How does a small protein hold on to a surface built largely from beta strands, where backbone hydrogen-bonding groups, greasy side chains and charges lie side by side? That was the problem posed by an S24 family peptidase from Lactococcus, and our candidate was a 68-residue minibinder. Nothing here was measured: every structure and outcome is a prediction.

The target: MENFATEPDVRYDYAAEIEGNSMEPKFHSGDIALIRKTHVNDYDGCVCVIDDIANQRVYIKKIHIEDTHVRLESLNKDTYDNGELIYPDILLENTENLRLIGKVIDSFKPIEIK

The starting binder: MRYRVFVMINTPDDFDGLSPLNPTLVIYPKSIWYDVDDEELREIVRYYEERFKTFRDKGLFKIVARLE

Each trial mutated the incumbent, meaning the best binder so far.

Introducing phenylalanine in place of Tyr3, isoleucine in place of Lys62 and leucine in place of Val64 sharply lowered predicted affinity. No reliable pose emerged. Isoleucine could not have kept Lys62's salt bridge to the target's Glu17, but the other mutations also altered contact residues: Tyr3 had touched the target's Ile111, and Val64 its Ile32, Phe108 and Pro110.

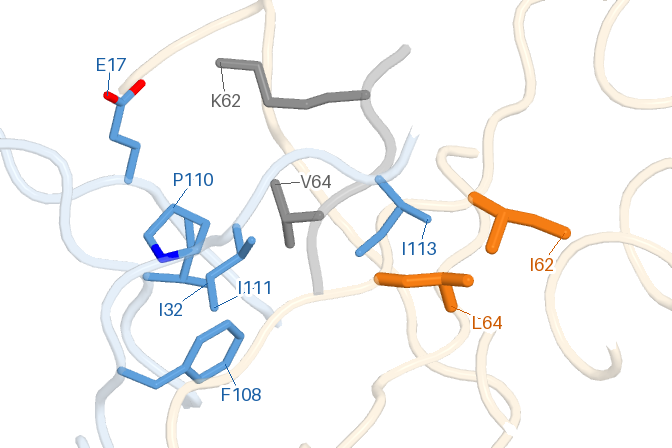
Leucine in place of Val64 and isoleucine in place of Lys62 near the target's Phe108 and Glu17, with old side chains gray, new ones orange and target residues blue. Here and below, any dashes link polar atoms that lie close in one sampled model; the description keeps to bonds found in a majority of the models.

With asparagine in place of both Ser31 and Asp35, and aspartate in place of Glu43, the binder was expected to hold about as tightly as before. Ser31's hydrogen bond to the target's Tyr12 vanished, suggesting it was dispensable; the other two positions had hardly engaged the target.

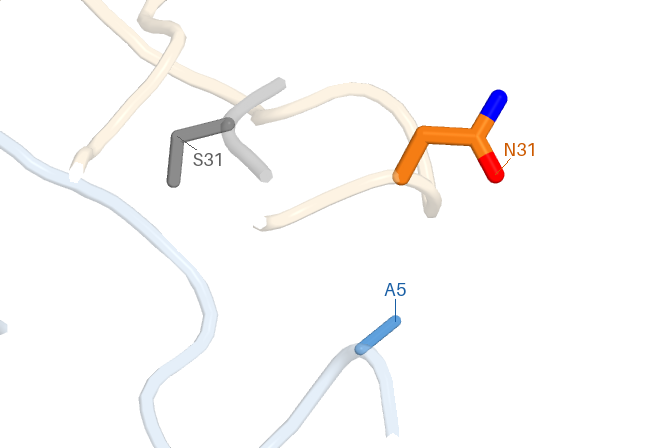
Asparagine in place of Ser31, with the target's Ala5 and the old binder laid onto the new pose.

For tyrosine in place of Leu25, asparagine in place of Trp33 and phenylalanine in place of Lys62, the computed verdict was detrimental. The pose was uncertain. Leu25 had nestled among the target's Ala16, Ile18, Val49, Val58 and Ile60, perhaps too snugly for tyrosine, though the Glu17 salt bridge and Trp33's contact with the target's Tyr12 were also at stake.

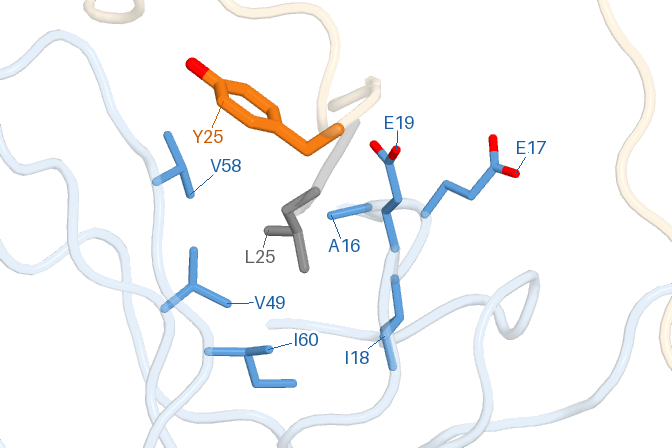
Tyrosine in place of Leu25, with the target's Ala16, Ile18, Val49, Val58 and Ile60.

Asparagine in place of Pro20 had a favorable predicted effect and entered the incumbent. Proline had made no lasting contact, and asparagine only grazed the target's Val58. Contacts hardly explained the gain; removing proline's ring may have relaxed this binder loop.

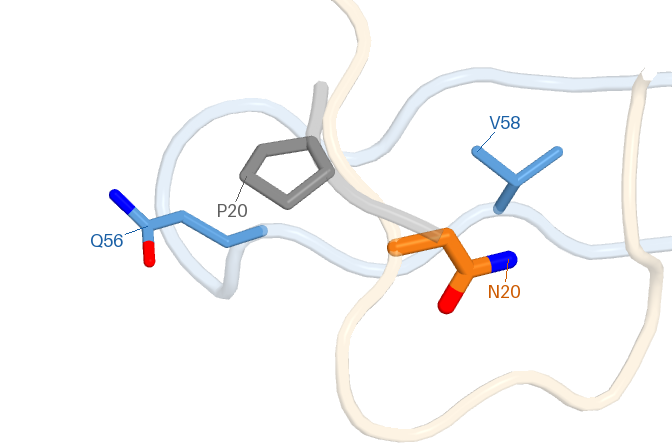
Asparagine in place of Pro20, with the target's Gln56 and Val58.

Introducing serine in place of Asn22, glycine in place of Thr24 and threonine in place of Val26 raised predicted affinity, and all three were kept. Ser22 hydrogen-bonded to the backbone of the target's Val58, as Thr24 previously had. Positions 24 and 26 retained their backbone pairing with the target's Glu19 and Glu17.

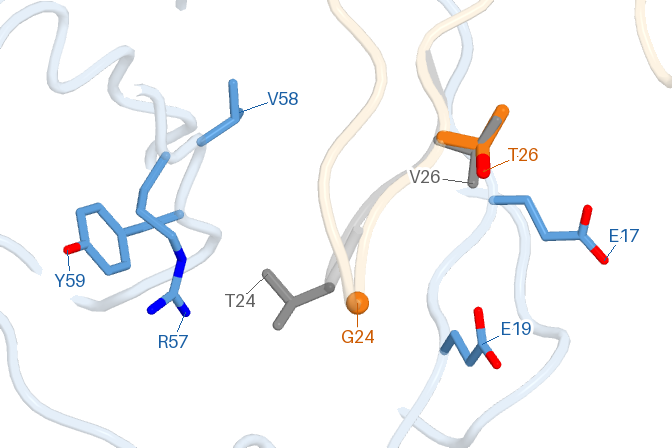
Glycine in place of Thr24 and threonine in place of Val26, with the target's Glu17, Glu19 and Val58.

The variant with valine in place of Ile27 and glutamate in place of Ile32 was expected to bind less tightly. The shorter side chain at 27 met the target's Ala16 instead of Val58, possibly a poorer fit. Binder position 32 remained at the fringe.

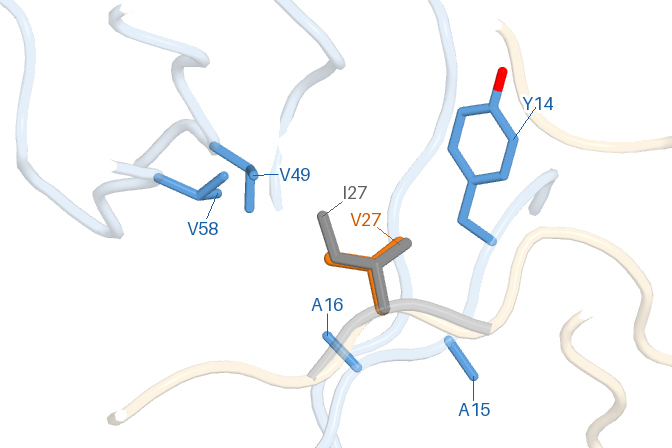
Valine in place of Ile27, with the target's Ala16 and Val58.

The computed verdict on leucine in place of Ile44, in the binder's helix, was detrimental. Yet leucine gained a contact with the target's Met1, and the binder's Trp33 and Tyr34 added packing too. The contacts did not account for this result.

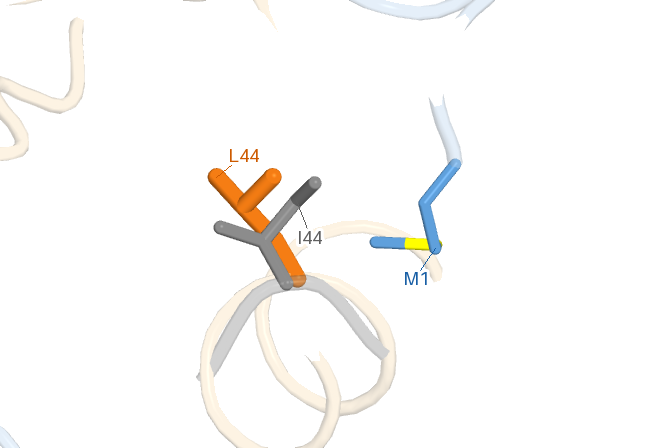
Leucine in place of Ile44, with the target's Met1.

Glutamine in place of Met8, isoleucine in place of Val64 and methionine in place of Ala65 were predicted to be strongly unfavorable, leaving no dependable pose. Met8 had lain against the target's Ala15 and Ile32, nonpolar company that may suit glutamine poorly. Extra bulk at 64 and 65 could equally have disturbed the binder strand beside the target's Pro110 and Ile111.

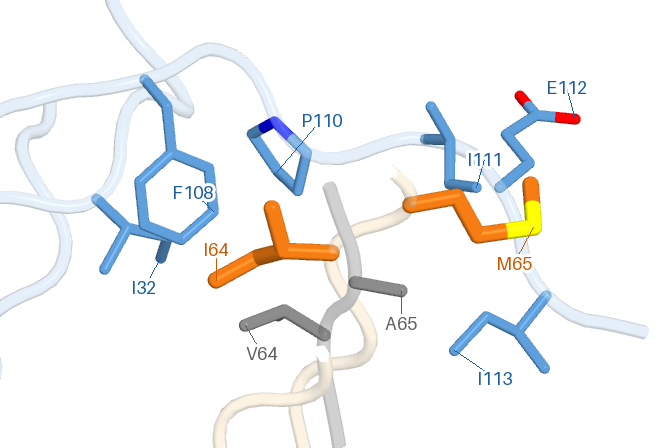
Methionine in place of Ala65 and isoleucine in place of Val64, laid onto the earlier pose beside the target's Pro110, Ile111 and Ile113.

Introducing asparagine in place of Phe15 and isoleucine in place of Leu25 raised predicted affinity, giving a new incumbent. Position 15 made no stable contact either way. Ile25 stayed in the hydrophobic patch, against the target's Ala16, Val58 and Ile60, while the binder's Asp16 and Leu18 picked up the target's Tyr14. Either mutation could have been responsible.

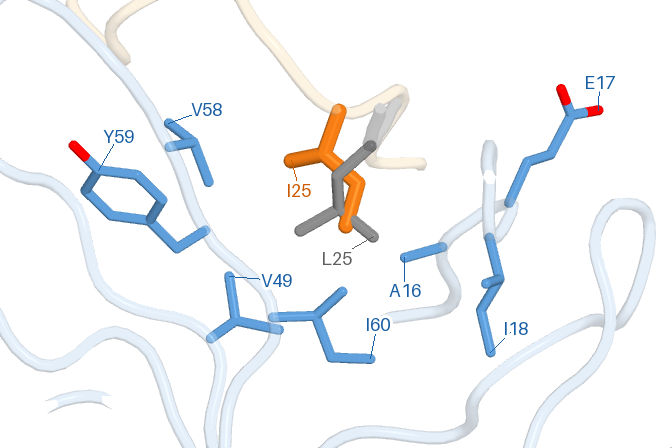
Isoleucine in place of Leu25, with the target's Ala16, Val58 and Ile60.

With valine in place of Tyr28, serine in place of Ile32 and tryptophan in place of Ala65, the binder was expected to hold far less tightly. Tryptophan spread across the target's Ile111, Glu112 and Ile113, but position 28 lost the target's Glu17, and the binder's Phe6 and Met8 changed their packing. Local gains apparently failed to offset disruption elsewhere.

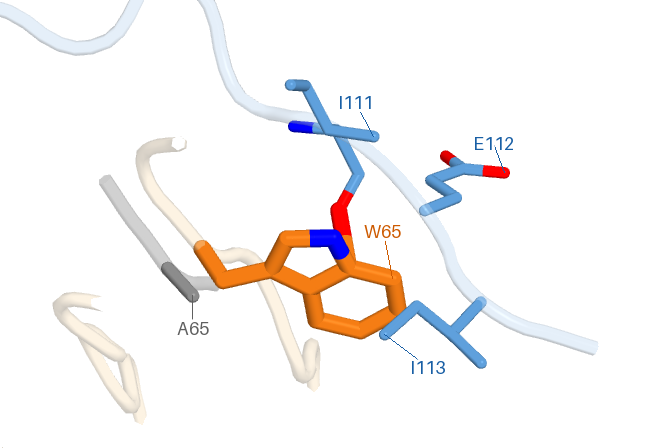
Tryptophan in place of Ala65, with the target's Ile111, Glu112 and Ile113.

For valine in place of Leu18, glycine in place of Pro23 and phenylalanine in place of Tyr28, the computed verdict was beneficial, and all were carried forward. The pose shifted. Val18 made only glancing contacts, Gly23 and Phe28 kept backbone bonds to the target's Val58 and Ala15, and the binder's Asp16 gained a hydrogen bond to the target's Arg99. Tyr28's bond to the target's Glu17 was evidently expendable.

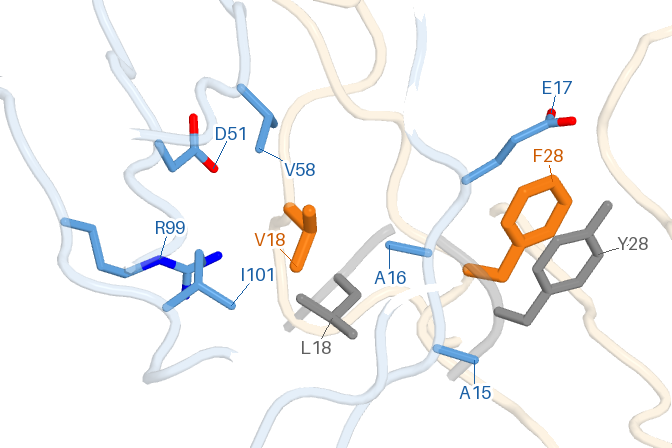
Phenylalanine in place of Tyr28 and valine in place of Leu18, with the target's Ala15, Glu17, Arg99 and Ile101.

Threonine in place of Ser31 had an unfavorable predicted effect. It traded the hydrogen bond to the target's Tyr12 for packing on Ala15. Since the earlier asparagine variant had shed that bond harmlessly, threonine's branched shape was perhaps the trouble.

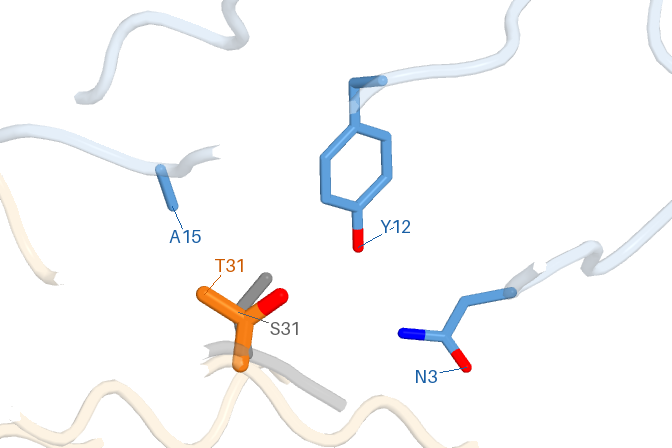
Threonine in place of Ser31, with the target's Tyr12 and Ala15.

Introducing aspartate in place of Gly23 and glutamine in place of Phe28 greatly lowered predicted affinity. The binder moved, and these positions lost their backbone bonds to the target's Val58 and Ala15. Ile27 paired with Ala15 instead, suggesting that the binder's strand had slipped out of register.

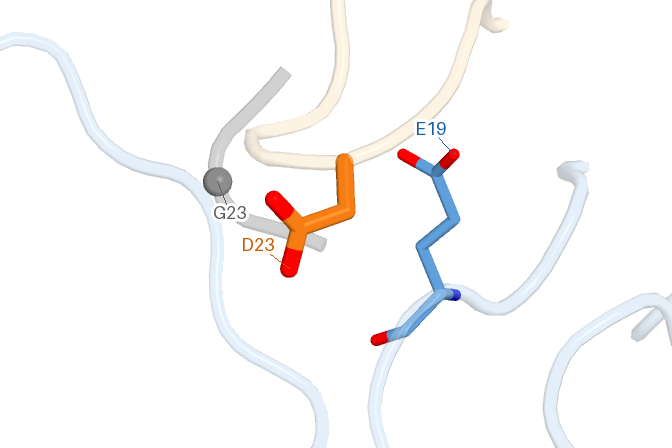
Aspartate in place of Gly23, with the target's Glu19 and the old binder laid onto the new pose.

The variant with isoleucine in place of Val18, aspartate in place of Glu40 and serine in place of Lys62 was expected to bind more weakly. Ile18 settled against the target's Tyr14 and Ile101, but Asp40 no longer reached its Phe4. Ser62 offered the target's Glu17 only a hydrogen bond, perhaps a poor substitute for a salt bridge.

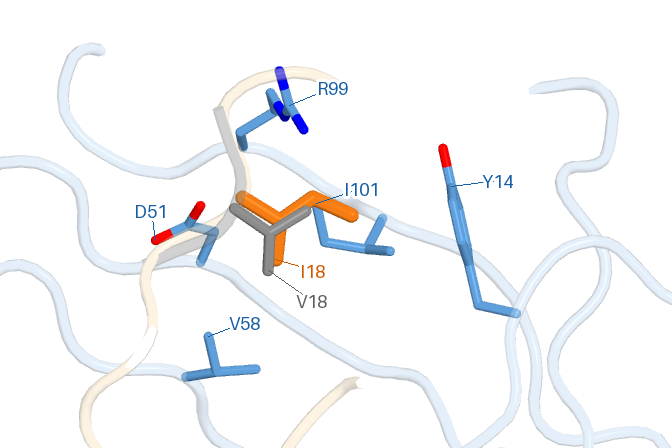
Isoleucine in place of Val18, with the target's Tyr14 and Ile101.

For arginine in place of Tyr47, lysine in place of Tyr48 and leucine in place of Lys62, the computed verdict was severely detrimental. No trustworthy pose was found. Two aromatic rings near the target's Met1 had become charges, and its Glu17 had lost a positive partner; either might have mattered.

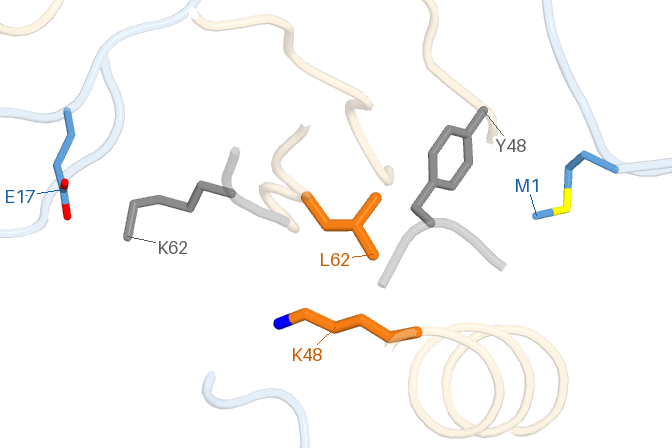
Leucine in place of Lys62 and lysine in place of Tyr48, laid onto the earlier pose beside the target's Glu17 and Met1.

Phenylalanine in place of Tyr3, valine in place of Ser19 and aspartate in place of Glu40 were predicted to be highly unfavorable. All three positions lost their grip. Ser19 had hydrogen-bonded to the target's Asp51 and rested on its Gln56 and Arg57, a polar setting probably ill suited to valine.

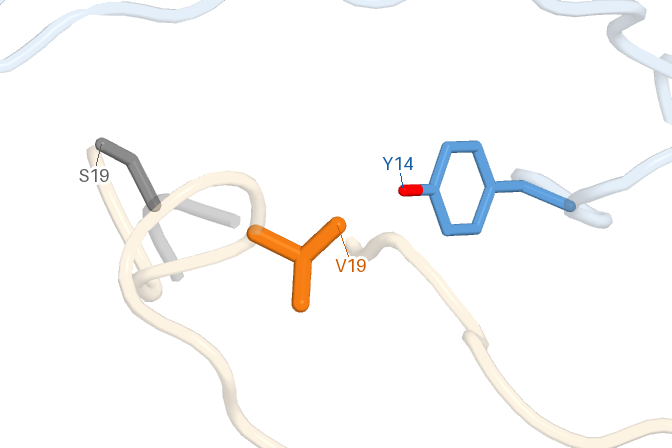
Valine in place of Ser19, with the target's Tyr14 and the old binder laid onto the new pose.

Introducing arginine in place of Phe6 cut predicted affinity drastically and left the pose unresolved. The ring had sat against the target's Tyr12, Leu34 and Phe108. This lone mutation suggested that the patch needed a hydrophobic partner and could not accommodate a charge.

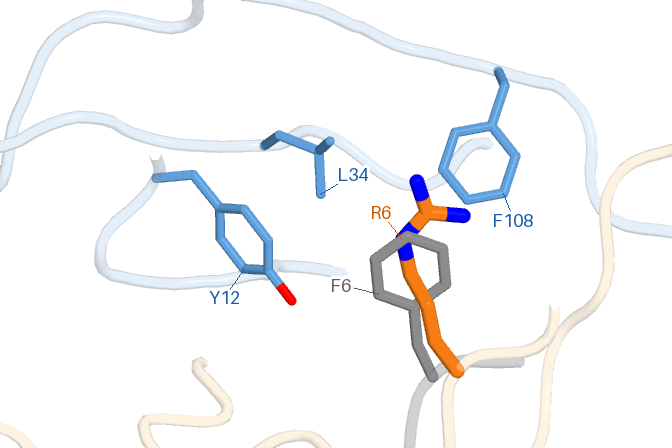
Arginine in place of Phe6, with the target's Tyr12, Leu34 and Phe108.

With arginine in place of Ser31 and isoleucine in place of Arg66, the binder was expected to hold much more weakly. Arg31 reached the backbone of the target's Tyr12 and Asp13. Ile66 still touched the target's Phe108 but forfeited the salt bridge to Asp106, one plausible cause.

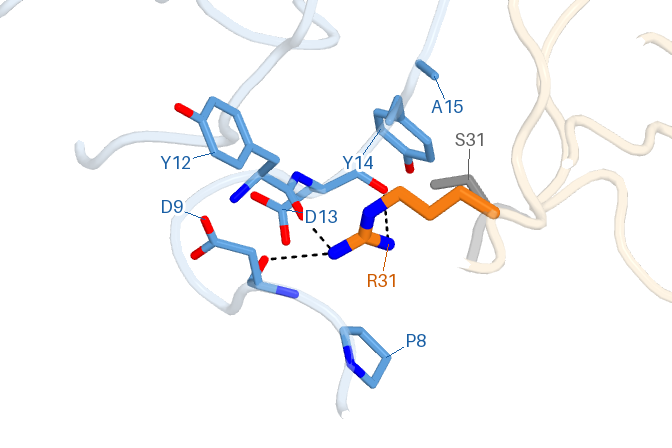
Arginine in place of Ser31, with the target's Tyr12 and Asp13.

For asparagine in place of Thr26, valine in place of Tyr34 and leucine in place of Tyr48, the computed verdict was detrimental. Asn26 kept its backbone pairing but lost the side-chain hydrogen bond to the target's Glu19. Val34 fell short of the target's Phe4, and Leu48 no longer brushed its Met1.

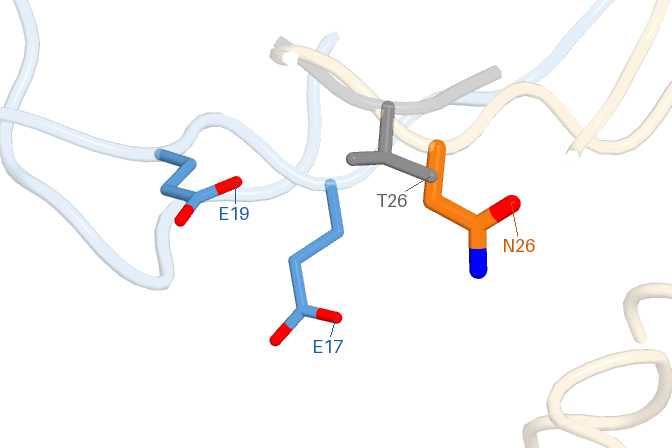
Asparagine in place of Thr26, with the target's Glu17 and Glu19.

The best design overall was therefore the incumbent completed by Val18, Gly23 and Phe28, which also carried Asn15, Asn20, Ser22, Gly24, Ile25 and Thr26. It was predicted to bind far better than the start, with a confidently modelled interface.

Its sequence: MRYRVFVMINTPDDNDGVSNLSGGITIFPKSIWYDVDDEELREIVRYYEERFKTFRDKGLFKIVARLE

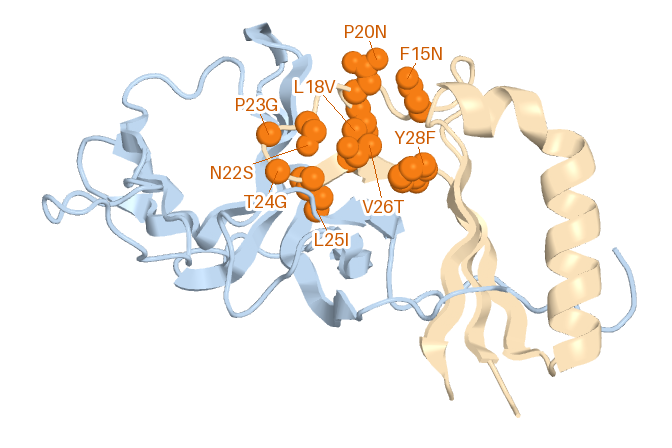
The final complex, with the target pale blue, the binder pale orange and side chains that differ from the start as orange spheres.

So what did this target want? The predictions favored a binder whose backbone paired with the target's Ala15, Glu17, Glu19, Val58 and Ile111, with small residues at binder positions 22 to 24 and no proline at 20. They favored hydrophobic side chains on three patches: Phe6 against the target's Tyr12, Leu34 and Phe108; Ile25 and Ile27 around its Val49 and Val58; and Met8 and Val64 around its Ile32. The target's acids were matched with polar partners, its Glu17 with Lys62, Asp106 with Arg66, Asp51 with Ser19 and Glu19 with Thr26.

The clearest things to avoid, each tested alone, were arginine at binder position 6, threonine at 31 and leucine at 44. More tentatively, because those mutations came in groups, the predictions disfavored removing the salt bridges, enlarging Val64 or Ala65, and disturbing the strand register. Added contacts alone were no guarantee of better predicted binding.